Designing a minibinder against chloroplast ribosomal protein S8

The target is chloroplastic 30S ribosomal protein S8: MVRISVLADALKTMYNAERKGKRQVLIRPASKVVIKFLQLMQKHGYIGEFEYVDDHRAGKIVVELNGRLNKCGVISPRYDIVHSQIEDWIGRLLPSRQFGMIVLTTSAGIMDHEEARRKRVGGKVLGFFY

The starting binder has 74 residues: GAEEKIQLARQLTAYSRRQGSAALLGVLLQIFAQTYIEDEEFLDSFFAKDMGKMDMEDLEELAQEAIEYIRENQ

Here is the predicted structure of the unmutated complex.
């Protein structure tokens, strides 16, 4: 709960900015977990480019928003889950049959659930976006 | 509508119980709540609970809290 607050705060800031129609959002502090999460979101087209800015402190990230992000959030604690059970349900949970990504932390790194399935690695659920 | 969201919450709960997985319920319930509940104060209280220590019955009660909130506020 408390230790996920950096990622949770970052994702909440992004969601709020997207809801307001902003084209950019500032995320701070920058952390490796936040950057990895953003890389996955960018890979799947839910955000635009982002750039790390060294402020000689914890850093910050400027993210371009493209109107495609509907929701993102953290799941805590980091549950161990069988991937197929989650996949069956993600499409049913979303209001418009949109399917996003479940983000996992695994022994091979932070990745989306599709990559985890391809690599046949297990992991714990970190969050989601759609 | 609200009735569709309530039925979805009941279905994800029943599925998780049939699978015997409290962890599955925890994940699905959190995605559900973050998707369909916009009241930040409710969500803060809802997620302040230590879900990692909850068994299946505890999580089912938490799902019922979300259902009651939706019924009363949607």
């Amino acid at each position: 709960m408390v230790r996920i607050s950096v990622l949770a705060d970052a994702l909440k800031t992004m969601y709020n900015a997207e809801r307001k129609g902003k084209r950019q959002v500032l995320i701070r502090p920058a952390s490796k977990v936040v950057i990895k999460f953003l890389q996955l979101m960018q890979k799947h087209g839910y955000i635009g480019e982002f750039e790390y800015v060294d402020d000689h402190r914890a850093g910050k990230i400027v993210v371009e928003l493209n109107g495609r992000l509907n929701k993102c959030g953290v799941i805590s604690p980091r549950y161990d889950i069988v991937h197929s059970q989650i996949e069956d349900w993600i499409g049913r949970l979303l209001p418009s049959r949109q399917f996003g990504m479940i983000v996992l932390t695994t022994s091979a790194g932070i990745m989306d659930h599709e990559e985890a399935r391809r690599k046949r690695v297990g992991g714990k659920v970190l969050g989601f976006f759609y | 509508g609200a009735e569709e969201k309530i039925q979805l919450a009941r279905q994800l709960t029943a599925y998780s119980r049939r699978q015997g997985s409290a962890a599955l319920l925890g994940v699905l319930l959190q995605i559900f709540a973050q998707t369909y509940i916009e009241d930040e104060e409710f969500l803060d209280s809802f997620f302040a609970k230590d879900m990692g220590k909850m068994d299946m019955e505890d999580l089912e009660e938490l799902a019922q809290e979300a259902i009651e909130y939706i019924r009363e506020n949607q």

The site is largely hydrophobic. The binder's first helix lies against the target's helical Trp89, while its second crosses Ile75, Tyr79, Ile81 and Leu93 and reaches the strand residues Phe128 and Tyr130. Its third helix forms a salt bridge with the target's Lys12. All structures and binding outcomes here come from a model, and none has been measured.

Each step makes one or more replacements in the template, the best design so far. Residues numbered above 70 are the target's, and lower numbers are the binder's unless stated otherwise.

1. What happens with V27F in the second helix and G52A in a loop? Prediction: Binding is improved, and both replacements enter the template. Val27 rests on the target's Tyr79, Ile81 and Val125; phenylalanine keeps these and reaches Ile86 and Ile102, plausibly filling the hydrophobic hollow better. Ala52 settles against Pro77, which glycine only grazed. The pair comes out ahead despite losing the Leu8 contact with Trp89 and the Gln19 hydrogen bond to Gln85.

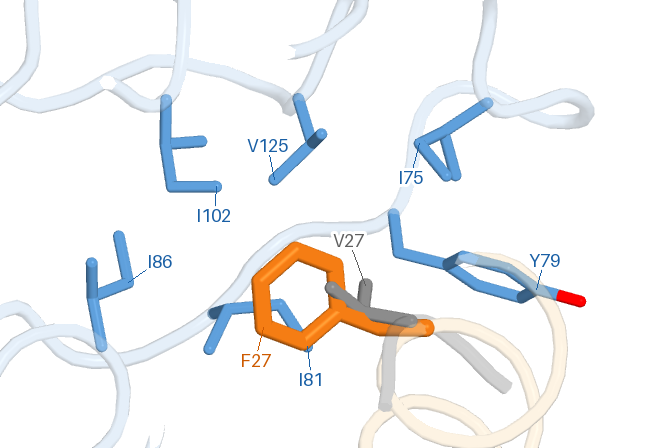
V27F among the target's Tyr79, Ile81, Ile86, Ile102 and Val125, with the old side chain gray, the new one orange and target residues blue. The close-ups each come from a single predicted structure, whose polar contacts are dashed; only those that persist from model to model count as bonds in the text.

2. How do I31T and T35W, both in the second helix, fare? Prediction: Computed binding goes down sharply, and the template stays. Thr31 still touches the target's Leu93. Trp35 gives up threonine's hydrogen bond to Tyr130 and its contact with Pro95, reaching instead toward Phe99, Gly100 and Ile102. Phe27 loses Ile86 and Ile102, so the bulky indole may be displacing the helix, though the more polar Thr31 could also contribute.

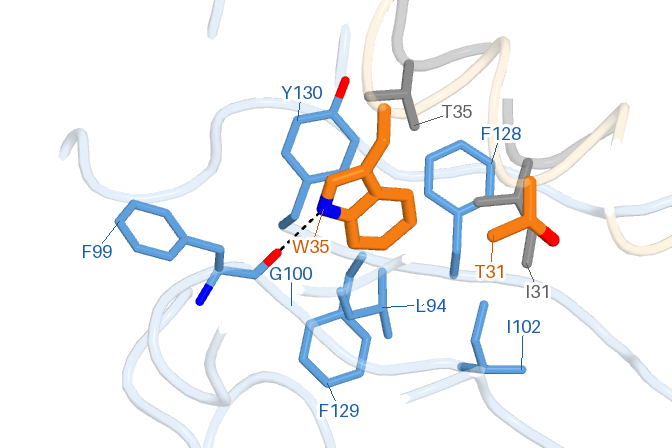
T35W and I31T with the target's Leu94, Phe99, Ile102, Phe128 and Tyr130.

3. What follows from L12Y in the first helix and A52W in the loop? Prediction: The pair is far inferior by the score and is dropped. Leu12 lay against the target's Trp89 and Ala52 against Pro77, but the model can no longer place the binder reliably. Either large ring might crowd its spot.

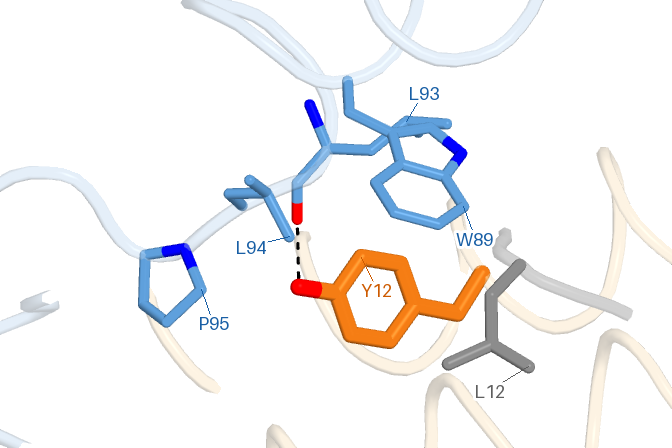
L12Y near the target's Trp89, Leu93 and Pro95.

4. What do Y15I, L24V and Q30Y do across the first two helices? Prediction: Binding is greatly reduced, so none is kept. In the template, Tyr15 meets the target's Trp89, Leu24 meets Ile81 and Gln85, and Gln30 lies on Ile75 while hydrogen bonding to the Ser76 backbone. The variant has no dependable bound arrangement, leaving the cause unresolved.

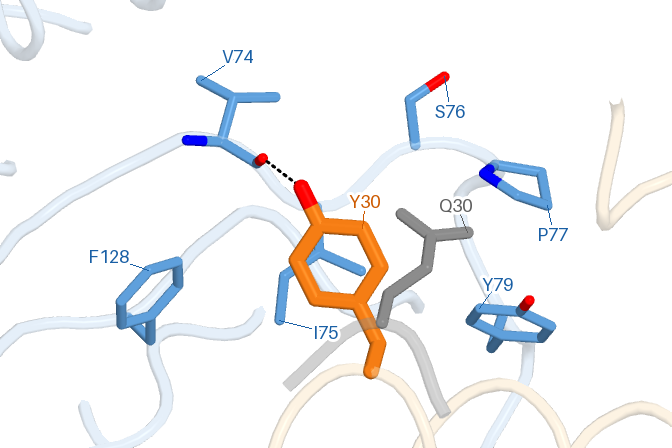
Q30Y beside the target's Val74, Ile75, Ser76 and Tyr79.

5. What about Q30R alone? Prediction: It is computed to be strongly unfavorable and is discarded. The binder's placement again becomes uncertain. Arginine can donate hydrogen bonds, but it is longer than glutamine and charged, and probably cannot reproduce the amide's fit against the target's Ile75 and Ser76.

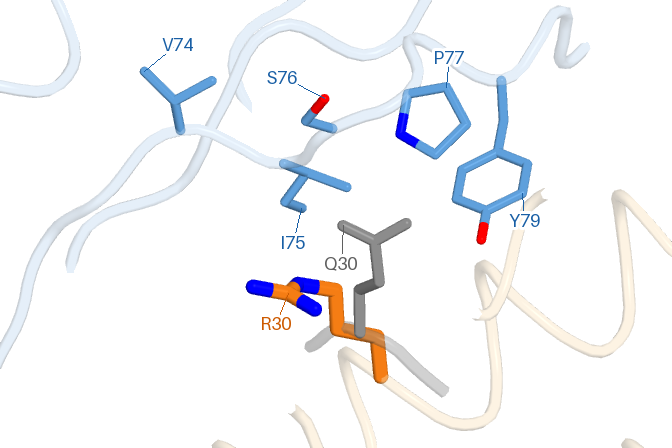
Q30R beside the target's Ile75, Ser76 and Pro77.

6. How does the template respond to L12V with Q30F? Prediction: The variant comes out far behind, with no trustworthy binding geometry, and is set aside. Valine has less reach toward the target's Trp89, and phenylalanine cannot hydrogen bond to Ser76. The loss of the Gln30 amide, shared with the previous two steps, is a likely cause.

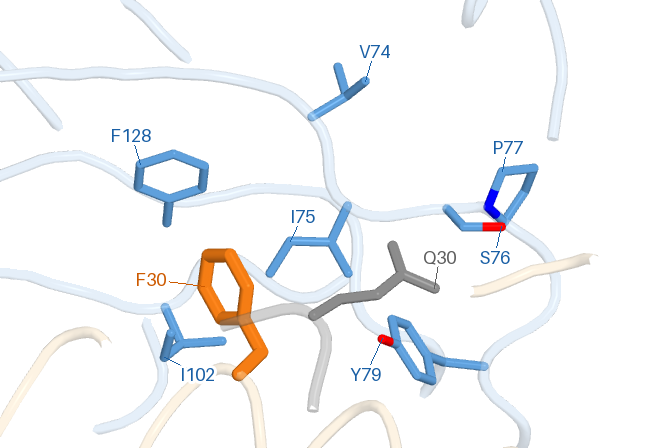
Q30F near the target's Ile75, Ser76, Tyr79 and Phe128.

7. What is the effect of M51W in the binder's loop? Prediction: Computed binding goes up, and Trp51 joins the template. Methionine and tryptophan both merely brush the target's Ser76, Pro77 and Tyr79, so the contacts do not explain the gain.

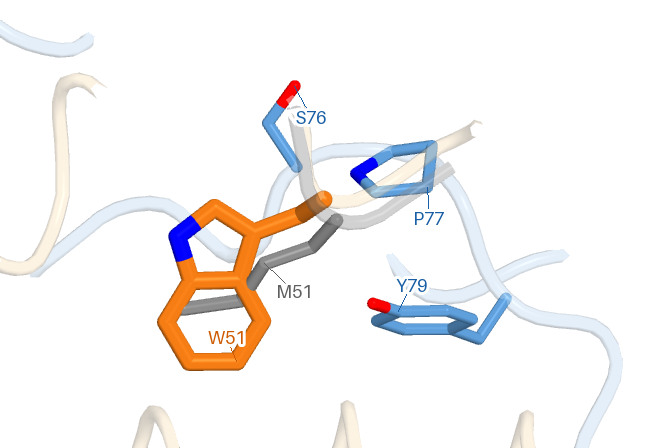
M51W near the target's Ser76, Pro77 and Tyr79.

8. Where do Q11V in the first helix and A23L in the second lead? Prediction: They come out behind and are not retained. Position 11 stays at the fringe of the target's Trp89, and Leu23 touches Tyr79 as alanine did. Phe27 gains Ile75, but Leu24 loses Ile81 and Thr35 no longer rests on Tyr130. The larger residue at 23 may nudge the helix out of place.

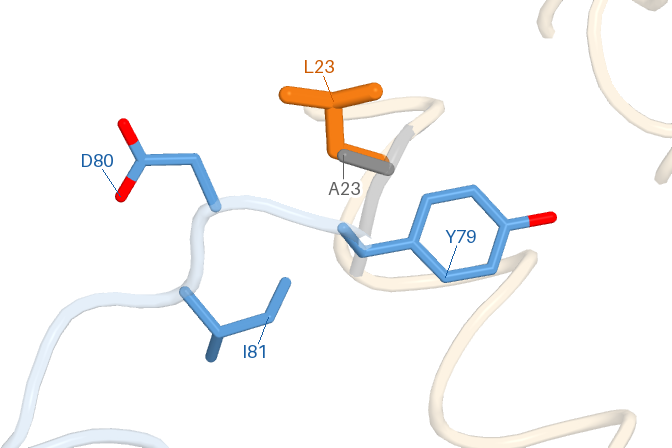
A23L beside the target's Tyr79, Asp80 and Ile81.

9. Does E3Q, near the start of the first helix, matter? Prediction: Binding is essentially unchanged, and the template keeps Glu3. Neither side chain makes lasting contact with the target, which fits the indifference to charge here.

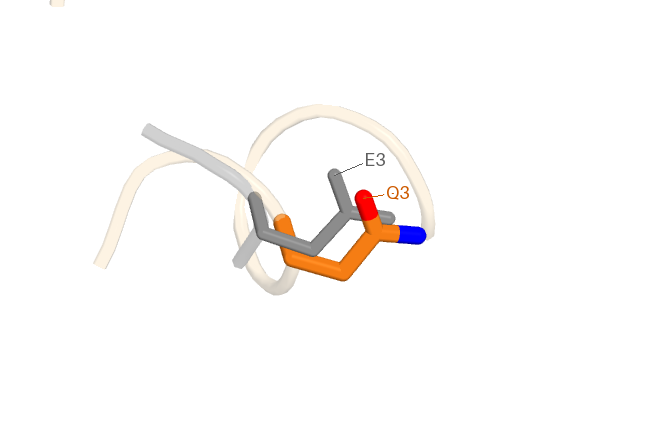
E3Q, with no target residue close enough to be drawn.

10. What happens on reversing an earlier replacement with F27V? Prediction: Valine is inferior by the score, so Phe27 stays. It touches much of the same hollow, here including the target's Ile75 and Ile86, but misses Ile102. Added first-helix contacts with Trp89 and Gln85 do not compensate. This single replacement isolates the ring's benefit, which probably comes from deeper filling.

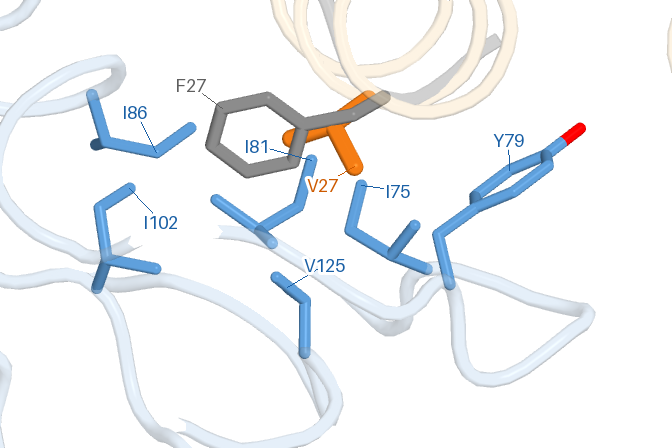
F27V among the target's Ile75, Tyr79, Ile81, Ile86, Ile102 and Val125.

11. How do E3Q and Y15H in the first helix combine with F47L in the third? Prediction: The set is computed to be favorable, and all three are carried forward. His15 keeps tyrosine's contact with the target's Trp89 and adds hydrogen bonds to it and to Gln85. Gln19 regains its bond to Gln85, Phe27 meets Ile75, and Asp44 pairs with the target's Lys12. Positions 3 and 47 stay off the interface, making the compact, polar imidazole the likeliest contributor, although it is not tested alone.

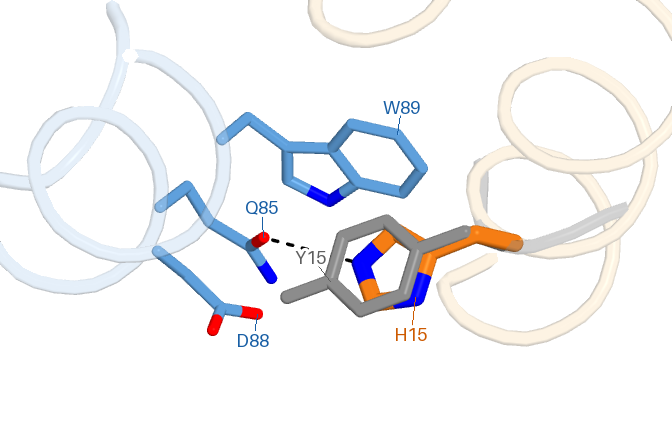
Y15H with the target's Gln85, Asp88 and Trp89.

12. What does Q11R do? Prediction: The result is about level, and Gln11 remains. Both side chains only skim the target's Trp89, so the added charge apparently finds no useful partner.

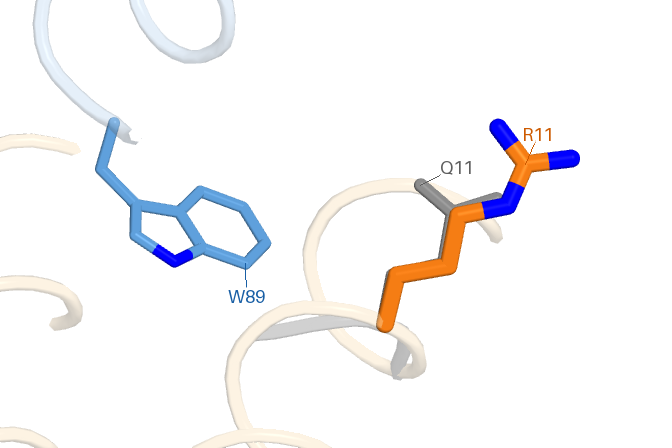
Q11R near the target's Trp89.

13. What comes of H15Y, L28V and T35F together? Prediction: Binding is much reduced, and the template stands. Tyr15 exchanges histidine's hydrogen bonds for one to the target's Asp88. Val28 keeps Trp89 and adds Leu93. Phe35 lies against Leu94, Pro95 and Tyr130 but has no hydroxyl to bond with Tyr130. Gln19 and Gln34 also lose their bonds to Gln85 and Val74. As in step 2, a ring at 35 accompanies a large decline, but it is not isolated.

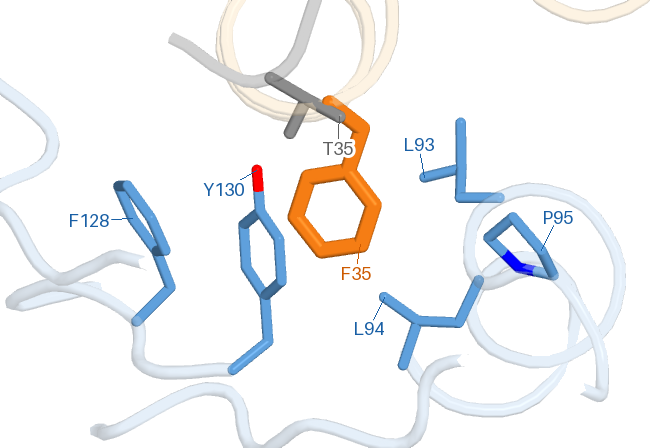
T35F with the target's Leu94, Pro95, Phe128 and Tyr130.

14. How do F27L, L28Q and W51Y perform? Prediction: Computed binding falls steeply, and none is adopted. Leu27 misses the target's Ile86 and Ile102, Gln28 puts a polar amide against Trp89 and Leu93, and Tyr51 remains peripheral. Leu12 loses Trp89, and His15 loses its hydrogen bonds. A poorer hydrophobic fit at 27 and 28 is a reasonable explanation.

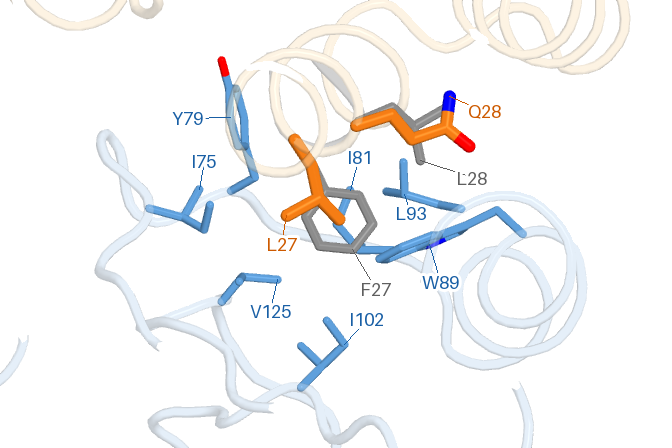
F27L and L28Q with the target's Tyr79, Ile81, Trp89, Leu93 and Ile102.

15. What is the outcome of Q19T in the first helix? Prediction: It is roughly neutral, and Gln19 is retained. The shorter threonine loses the hydrogen bond to the target's Gln85, suggesting that this bond contributes little.

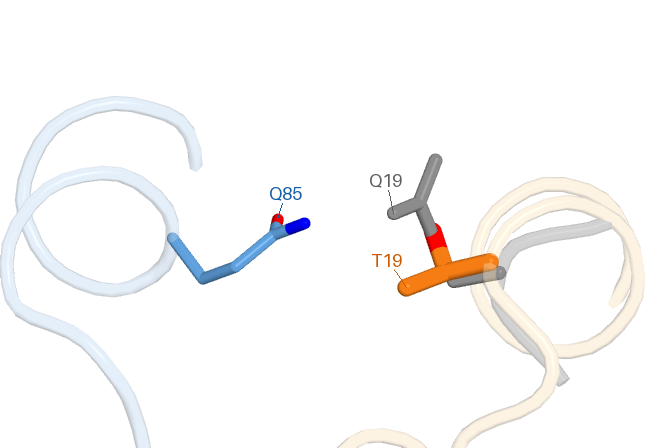
Q19T near the target's Gln85.

16. What results from L12M, F27V and Q30N? Prediction: The combination is inferior by the score and is dropped. Met12 still meets the target's Trp89, and Asn30 preserves glutamine's contacts with Ile75 and the Ser76 backbone. Val27 loses Ile75 and Ile102, and His15 no longer bonds to Gln85. Given step 10, valine could account for the decline.

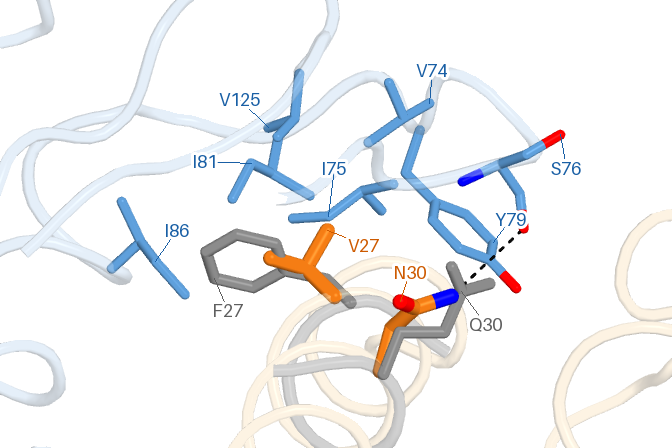
F27V and Q30N with the target's Ile75, Ser76, Tyr79, Ile81 and Val125.

17. How does W51F compare? Prediction: Binding is about unchanged, and Trp51 stays. Phenylalanine has the same glancing contact with the target's Ser76, Pro77 and Tyr79, so the indole itself seems unnecessary.

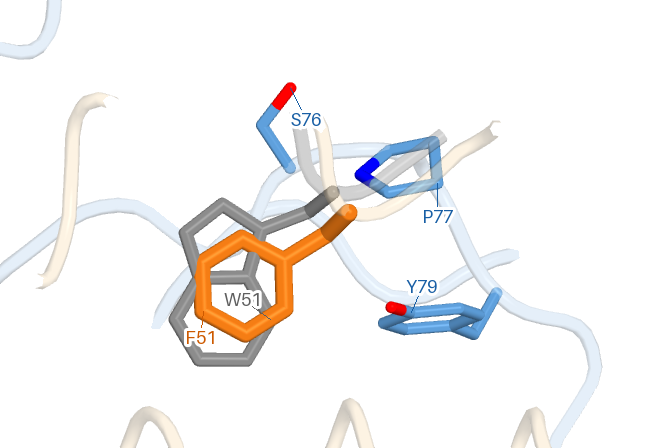
W51F near the target's Ser76, Pro77 and Tyr79.

18. What do H15W in the first helix and G26W in the second produce? Prediction: They are computed to be highly unfavorable and are rejected. Trp15 lies on the target's Gln85 and Trp89 without histidine's hydrogen bonds. Trp26 bonds to the Ser76 backbone, where glycine only brushed Tyr79. Leu24 shifts from Ile81 and Gln85 to Tyr79, suggesting that the added bulk moves the helix.

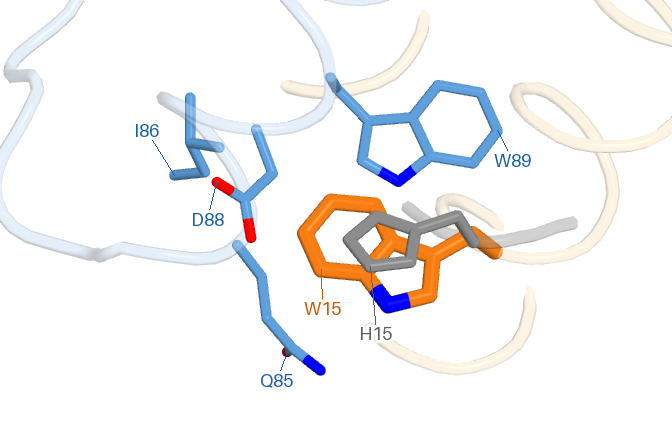
H15W with the target's Gln85, Ile86, Asp88 and Trp89.

The best design is the template from step 11, carrying E3Q, Y15H, V27F, F47L, M51W and G52A. It comes out far ahead of the start in the prediction, with a confidently modelled interface.

Its sequence is: GAQEKIQLARQLTAHSRRQGSAALLGFLLQIFAQTYIEDEEFLDSFLAKDWAKMDMEDLEELAQEAIEYIRENQ

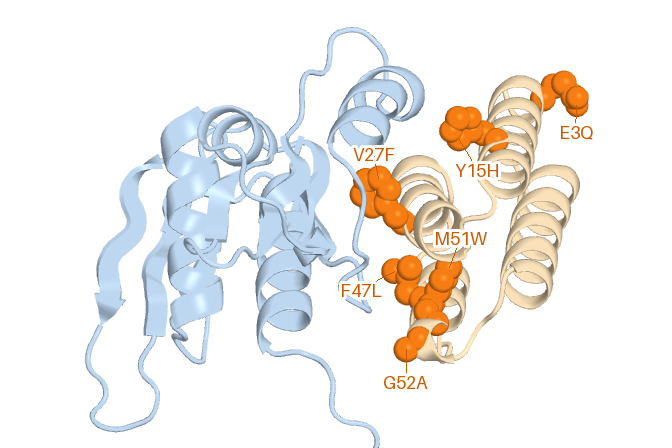
The final complex, with the target pale blue, the binder pale orange and side chains that differ from the start as orange spheres.

The predictions favor a hydrophobic center with compact polar side chains around it. Binder position 27 does best with phenylalanine, reaching Ile102 in the hollow lined by the target's Tyr79, Ile81 and Val125. Leucines at 12 and 28 cover Trp89, Leu24 meets Ile81, and Ile31 and Tyr36 cover Leu93. Position 30 appears to need an amide for the Ser76 backbone: glutamine and asparagine both make that bond, whereas every design with arginine or a ring there loses its reliable placement.

The favored design also has histidine at 15 for Gln85 and Trp89, and threonine at 35 for Tyr130, though both are judged only in combinations. Its Glu40 and Asp44 pair with the target's Arg19 and Lys12. Tryptophan or phenylalanine suits position 51, while 3, 11 and 19 tolerate the single replacements tried. The predictions argue against shrinking Phe27 or losing the amide at 30 and, more tentatively, against a polar residue at 28 or added bulk at 12, 15, 23, 26, 35 and 52.